# Interface chemistry of a nanobody designed against a bacterial alkyl hydroperoxide reductase

A largely nonpolar surface offers a binder much to bury but few polar side chains to fix its orientation. The site on this bacterial alkyl hydroperoxide reductase posed that problem: two helical segments and a connecting loop presented mostly hydrophobic side chains, some exposed backbone and an arginine. All structures were modelled, and every effect on binding was computed rather than measured.

Target sequence: MLNETLLRRTFRIAAVYNICWGAVMVLFPNLLFELFGLPPMNYPFVMSGLGMCIGLYGYGYWVVAGDLRRYPQLVILGFLGKTLGPIGWFWTVVTAGLPLRTMWTNVLNDFIWLPFFIAYFIWYRRQIHALSHAAQG

Starting nanobody: EVQLVESGGGLVQPGGSLRLSCVGSGRDLSLYMLGWYRQAPGQEPEFLARINLIGSAMYADSVKGRFTISRDLAKSTVYLQMDYLKPEDTAVYYCNAYDVFTDDDAWGQGTQVTVSS

Folding the sequences together gives this model.
């Protein structure tokens, strides 16, 4: 399970997914609400800004895929985004009345990726221990 | 399914006050977004006020400062306090419960409010 090839492939796929989805959100900011049959947003440019941020995370994941050891902080940042994002969306469900079914976006964008981010942290911890051992010997 | 019954409507003079009640049965109201709407004859329904699952209230601009929504979960009741009523507030007032988890609405039968001298 903690295979470097698998982790590298995962972050490349995550990068492409985020860049493509981010671009769609930048260009078509009302699309998500339309897909759920919801009224258009008052300020669609906010969704375009979110799309830009999602795309920037995609760039970060592409960088991680290029060197799994160099930038663990980008993986930490992605993990925080994928955990705090669904919390914020759920808050919106209970405060603003968005249907719970809109959280399918969190399933596809966040939840299915989290096991791989956790696998990265386990793998990375083992890399640190290996370096510590080598430095001692 | 939640069932809603409104009460407290009636005839009131301009500048007067009225308190509407909406009693829910069948389910716990704490799991619903609770709201008040009104509809005058020949017009589209108008949103007035809503109280969300955490107890925060939101108001339409047309009634902000004059109407107050509240709830008493122990009594399974949502209220609409209407102050400084105007003739244009004359309408049938509806209680609404929205289930964010199933995306379903429940509506009361409505209560008539008439503001006239």
């Amino acid at each position: 399970m903690l295979n470097e090839t698998l982790l590298r492939r995962t972050f490349r796929i995550a990068a492409v997914y985020n860049i493509c989805w981010g671009a769609v959100m930048v260009l078509f900011p009302n699309l998500l609400f339309e897909l759920f049959g919801l009224p258009p947003m008052n300020y669609p440019f906010v969704m375009s800004g979110l799309g830009m941020c999602i795309g920037l995370y995609g760039y970060g994941y592409w960088v991680v895929a290029g060197d799994l050891r160099r930038y663990p902080q980008l993986v930490i940042l992605g993990f925080l985004g994928k955990t705090l994002g669904p919390i914020g969306w759920f808050w919106t469900v209970v405060t603003a009345g968005l249907p719970l079914r809109t959280m399918w976006t969190n399933v596809l964008n966040d939840f299915i990726w989290l096991p791989f981010f956790i696998a990265y942290f386990i793998w990375y911890r083992r890399q640190i221990h290996a370096l510590s051992h080598a430095a001692q010997g | 399914e939640v069932q809603l019954v409104e009460s407290g409507g009636g005839l009131v003079q301009p500048g007067g006050s009225l308190r509407l009640s909406c009693v829910g049965s069948g389910r716990d109201l704490s799991l619903y977004m609770l709201g008040w709407y009104r509809q005058a004859p020949g017009q589209e329904p108008e949103f007035l006020a809503r109280i969300n699952l955490i107890g925060s209230a939101m108001y339409a601009d047309s009634v902000k400062g004059r109407f107050t929504i509240s709830r008493d979960l122990a009594k399974s009741t949502v209220y609409l306090q209407m102050d400084y009523l105007k003739p244009e507030d004359t309408a049938v007032y509806y209680c609404n419960a929205y289930d964010v988890f199933t995306d379903d609405d429940a509506w009361g039968q409505g209560t008539q409010v008439t503001v006239s001298s």

Residues were numbered sequentially along each chain, without an antibody scheme. Initially, Met33 of the binder's CDR1 lay against target Ala96 and Gly97. In CDR2, Asn52 and Leu53 hydrogen-bonded to the backbone of target Thr95 and Val94, respectively, while Ile54 touched target Trp91 and Thr95. CDR3 engaged the site through Tyr98, Val100, Phe101 and Asp103. Each variant was compared with the working design, the best obtained up to that point.

1. With Met33Ile and Val100Ile, the complex was predicted to form far less readily. Binder Met33 and Val100 had both rested on target Gly97, and the variant found no reliable pose. Branching at 33 or added bulk at 100 may have crowded this loop.

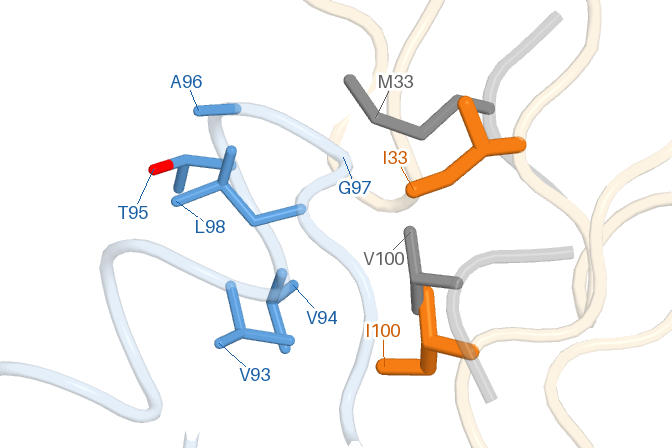
Met33Ile and Val100Ile near target Val93, Ala96 and Gly97, with old side chains in gray, new ones in orange and target residues in blue. Each close-up shows one of several predicted models, with close polar atoms joined by dashes; some don't hold up in repeat predictions, and the text doesn't count them.

2. In the models, Val100Pro appeared to boost binding, and it entered the working design. Proline retained valine's contacts with target Val93 and Gly97 and its backbone hydrogen bond to target Leu100. Binder Phe101 gained contact with target Phe90, while binder Asp103 lost contact with target Pro99. The ring plausibly restrained CDR3 in a suitable conformation.

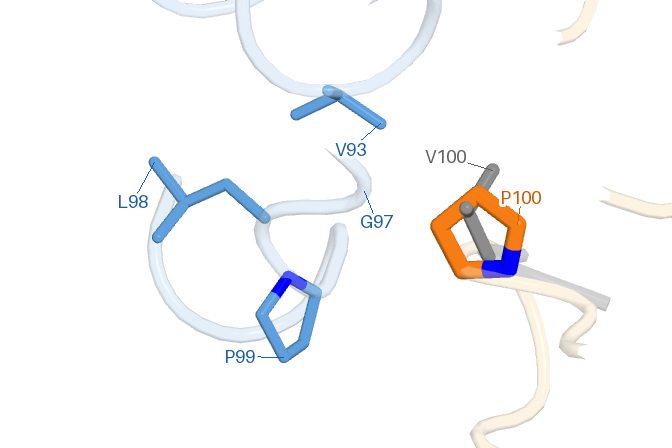
Val100Pro beside target Val93 and Gly97.

3. For Tyr98Arg with Asp103Gly, binding was expected to be far weaker than the working design's. The mutations removed an aromatic ring from target Gly97 and the salt-bridge partner of target Arg101. No dependable complex emerged, perhaps because a more positive CDR3 now faced that arginine.

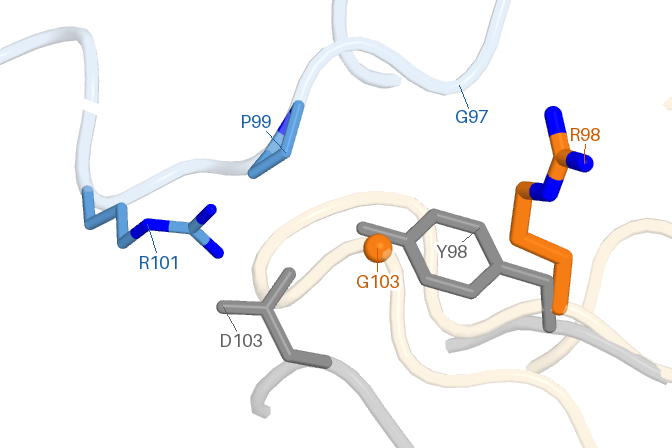
Tyr98Arg and Asp103Gly overlaid on the earlier pose, near target Gly97 and Arg101.

4. Met33Leu with Pro100Met made the predicted complex form much less readily. The binder's contacts with target Val93, Ala96 and Gly97 could no longer be placed with certainty. A long, flexible methionine may have suited this space poorly after compact proline.

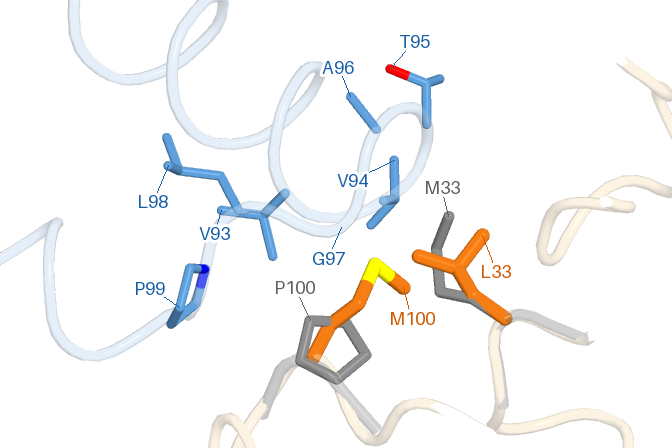
Met33Leu and Pro100Met overlaid on the earlier pose, along target Val93 to Pro99.

5. Asn52Lys with Tyr98Arg appeared to compromise modelled binding severely. Binder Asn52 had bonded to the backbone of target Thr95, and binder Tyr98 had covered target Gly97. The variant had no settled pose, possibly because long cationic side chains were costly to bury there.

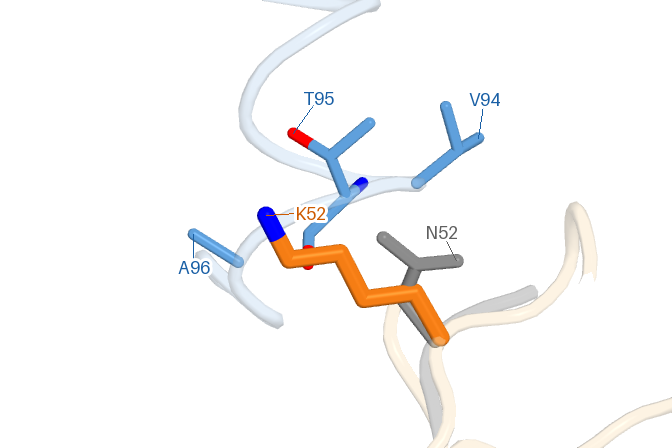
Asn52Lys overlaid on the earlier pose, beside target Thr95.

6. The Met33Asp and Tyr98Leu variant was expected to bind far more weakly. Both original residues had met target Gly97, and no credible arrangement replaced theirs. A carboxylate probably fitted this nonpolar patch poorly, and leucine lacked tyrosine's flat face.

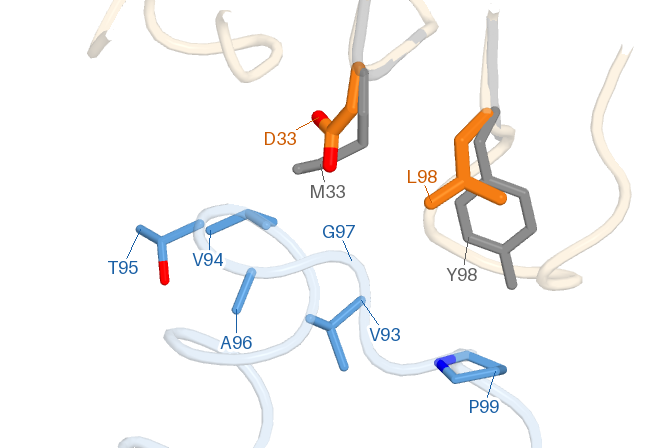
Met33Asp and Tyr98Leu overlaid on the earlier pose, near target Ala96 and Gly97.

7. With Ile54Val and Asp103Glu, the complex was predicted to form more readily, and both were retained. Binder Val54 still touched target Trp91 but not Thr95. Binder Glu103 preserved the salt bridge to target Arg101 and also lay against that residue and target Pro99. Glutamate's extra reach offered an explanation, although neither mutation was tested alone.

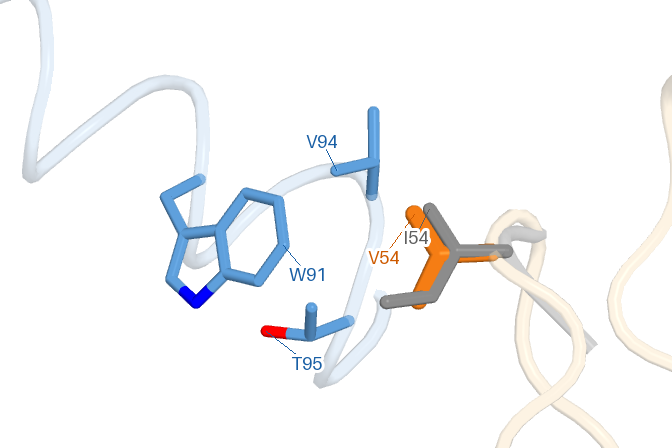
Ile54Val beside target Trp91, Val94 and Thr95.

8. Tyr98His with Phe101Asn appeared to impair computed binding greatly. Binder Phe101 had nestled among target Phe90, Val93 and Leu100, with binder Tyr98 on target Gly97. The smaller, more polar replacements presumably buried less hydrophobic surface, though the variant's pose was too uncertain to tell.

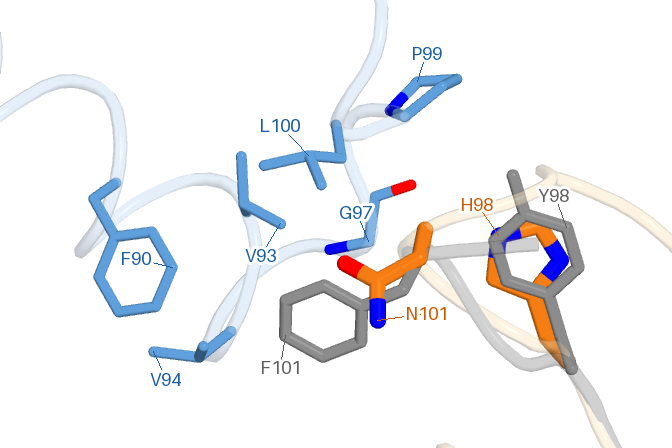
Tyr98His and Phe101Asn overlaid on the earlier pose, near target Phe90, Gly97 and Leu100.

9. For Pro100Thr with Phe101Leu, expected binding was far weaker. The original pair had spanned target Phe90, Val93, Gly97 and Leu100, whereas the variant gave no trustworthy interface. Loss of proline's rigidity, of the aromatic ring, or of both could have been responsible.

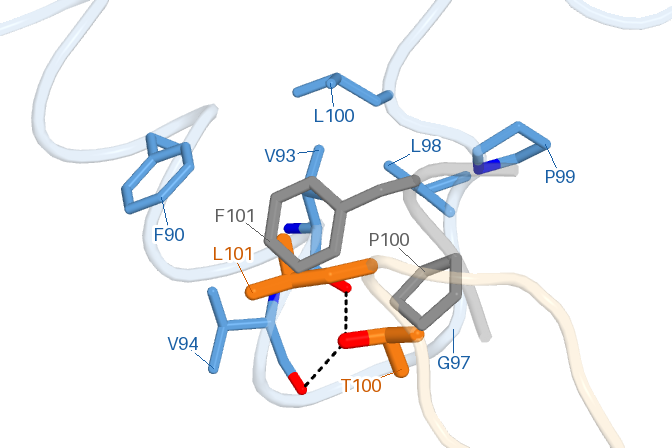
Pro100Thr and Phe101Leu near target Phe90, Val93 and Leu100.

10. With Phe101Trp alone, the complex was predicted to form less readily. Tryptophan still reached target Phe90 and Leu100 but touched Val94 in place of Val93. The larger ring apparently sat differently against the helix, suggesting that shape mattered as well as aromaticity.

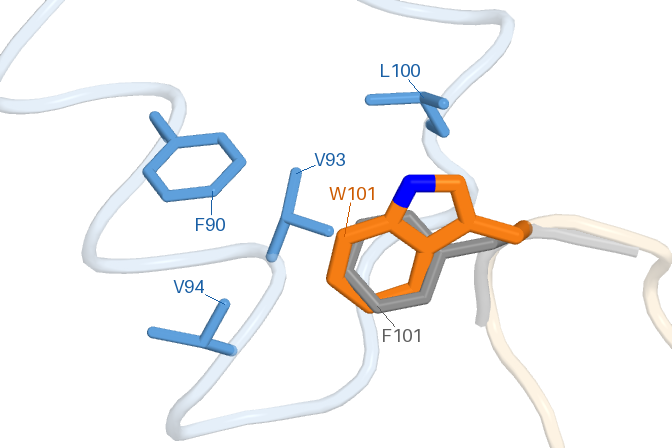
Phe101Trp among target Phe90, Val93, Val94 and Leu100.

11. Leu53Ile appeared neutral for modelled binding and was not adopted. Both isomers leaned on target Val94 and made the same backbone-to-backbone hydrogen bond with it. That bond required no particular side chain, which probably contributed to the tolerance.

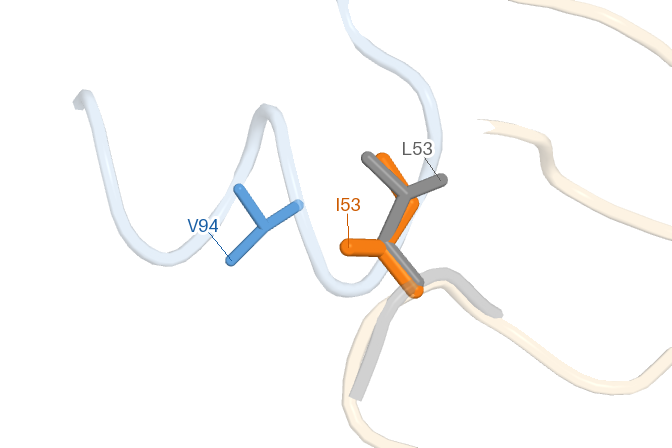
Leu53Ile beside target Val94.

12. For Met33Leu with Val54Ile, binding was expected to be on par with the working design, which stayed unchanged. Binder Leu33 maintained contact with target Ala96 and Gly97, and binder Ile54 regained target Thr95. Leucine's acceptance here pointed to Pro100Met as the likelier cause of the loss in variant 4.

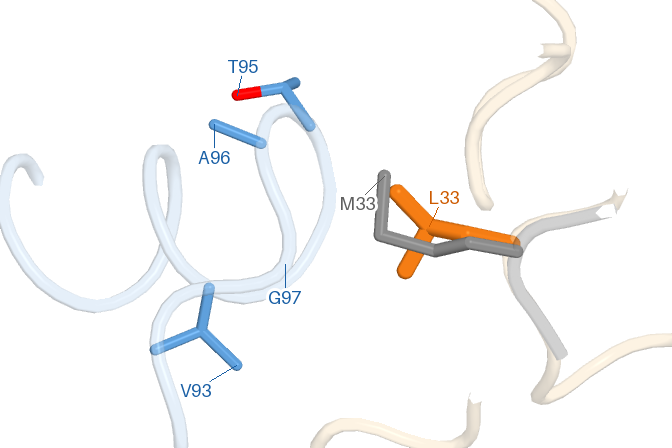
Met33Leu beside target Ala96 and Gly97.

13. After Glu103Thr, the complex was predicted to form far less readily. Threonine still touched target Pro99 but lost both the salt bridge and the packing with target Arg101. A new hydrogen bond from binder Tyr98 to the backbone of target Gly97 evidently did not compensate, implying that engaging the arginine was important.

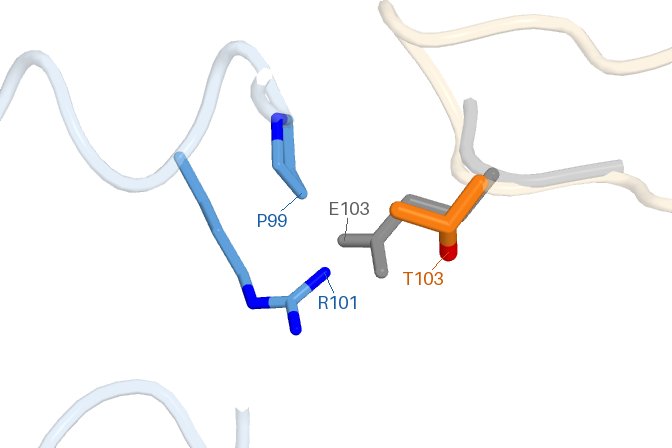
Glu103Thr beside target Pro99 and Arg101.

14. Asp99Ser with Asp105Asn appeared to improve computed binding, and both joined the working design. Neither position touched the target consistently before or after, so direct contacts did not explain the gain. Removing two negative charges may have eased repulsion within the acidic CDR3.

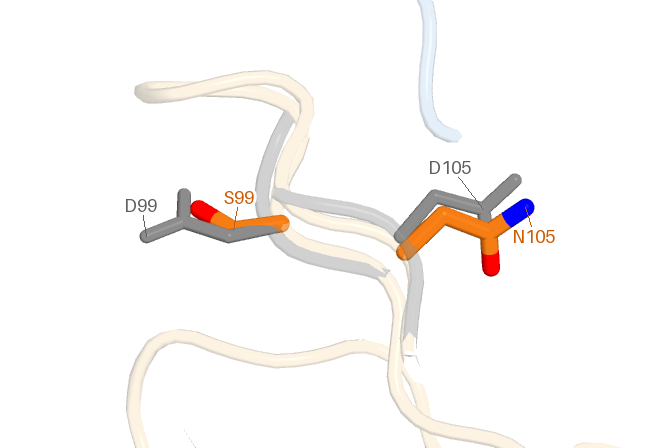
Asp99Ser and Asp105Asn, with no target residue close enough to be drawn.

15. For Asn52His with Phe101Gln, binding was expected to be much weaker. The original residues had bonded to target Thr95 and covered target Phe90 and Leu100, respectively, and the variant could not be positioned reliably. Histidine may have distorted the hydrogen bond, and glutamine probably matched the hydrophobic patch poorly.

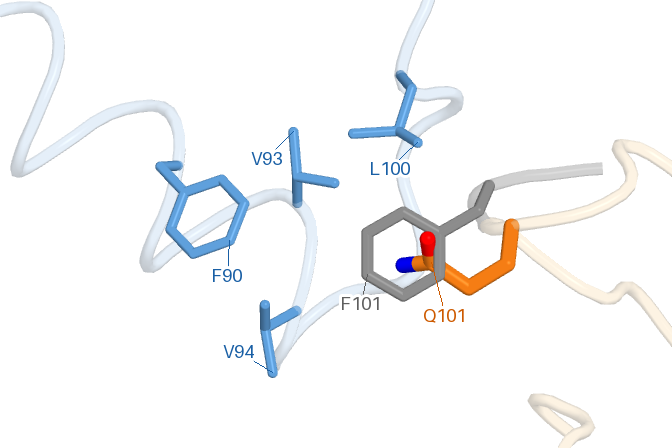
Phe101Gln near target Phe90 and Leu100.

16. With Leu53Lys and Tyr98Trp, the complex was predicted to form far less readily. Binder Leu53 had rested on target Val94, while binder Tyr98 both touched target Gly97 and bonded to its backbone. No well-defined pose remained, perhaps because lysine put charge beside valine or because tryptophan was bulkier and lacked the hydroxyl.

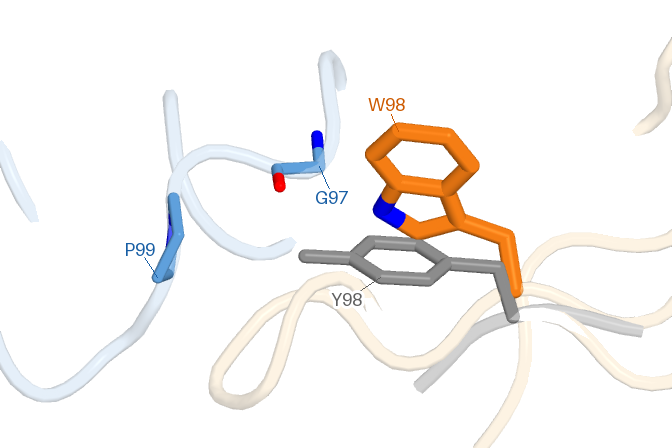
Tyr98Trp overlaid on the earlier pose, beside target Gly97 and Pro99.

The best design was variant 14, carrying Ile54Val, Asp99Ser, Val100Pro, Asp103Glu and Asp105Asn. It was predicted to bind far better than the starting nanobody, through a well-defined interface.

Final nanobody: EVQLVESGGGLVQPGGSLRLSCVGSGRDLSLYMLGWYRQAPGQEPEFLARINLVGSAMYADSVKGRFTISRDLAKSTVYLQMDYLKPEDTAVYYCNAYSPFTEDNAWGQGTQVTVSS

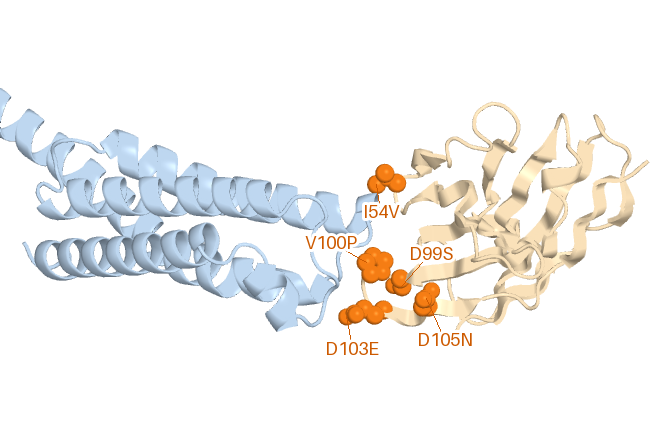
The final complex, with the target in pale blue, the binder in pale orange and side chains differing from the start as orange spheres.

Overall, the predictions favored a binder that combined backbone hydrogen bonds and closely fitted nonpolar side chains with a salt bridge. Single mutations gave the clearest evidence, supporting proline at binder position 100 against target Val93 and Gly97, phenylalanine at 101 against target Phe90 and Leu100, and a carboxylate at 103 facing target Arg101. Glutamate at 103 with valine at 54, and neutral residues at 99 and 105, were favored only as pairs. Medium-sized hydrophobic residues suited binder positions 33, 53 and 54, where some conservative exchanges were tolerated. Binder Asn52 and Tyr98, which bonded to the target backbone, seemed worth preserving, although neither was mutated alone. The predictions argued against enlarging the binder's Phe101 or removing its acid at 103 and, less directly, against polar residues at 101 or new charges along the nonpolar helix and loop.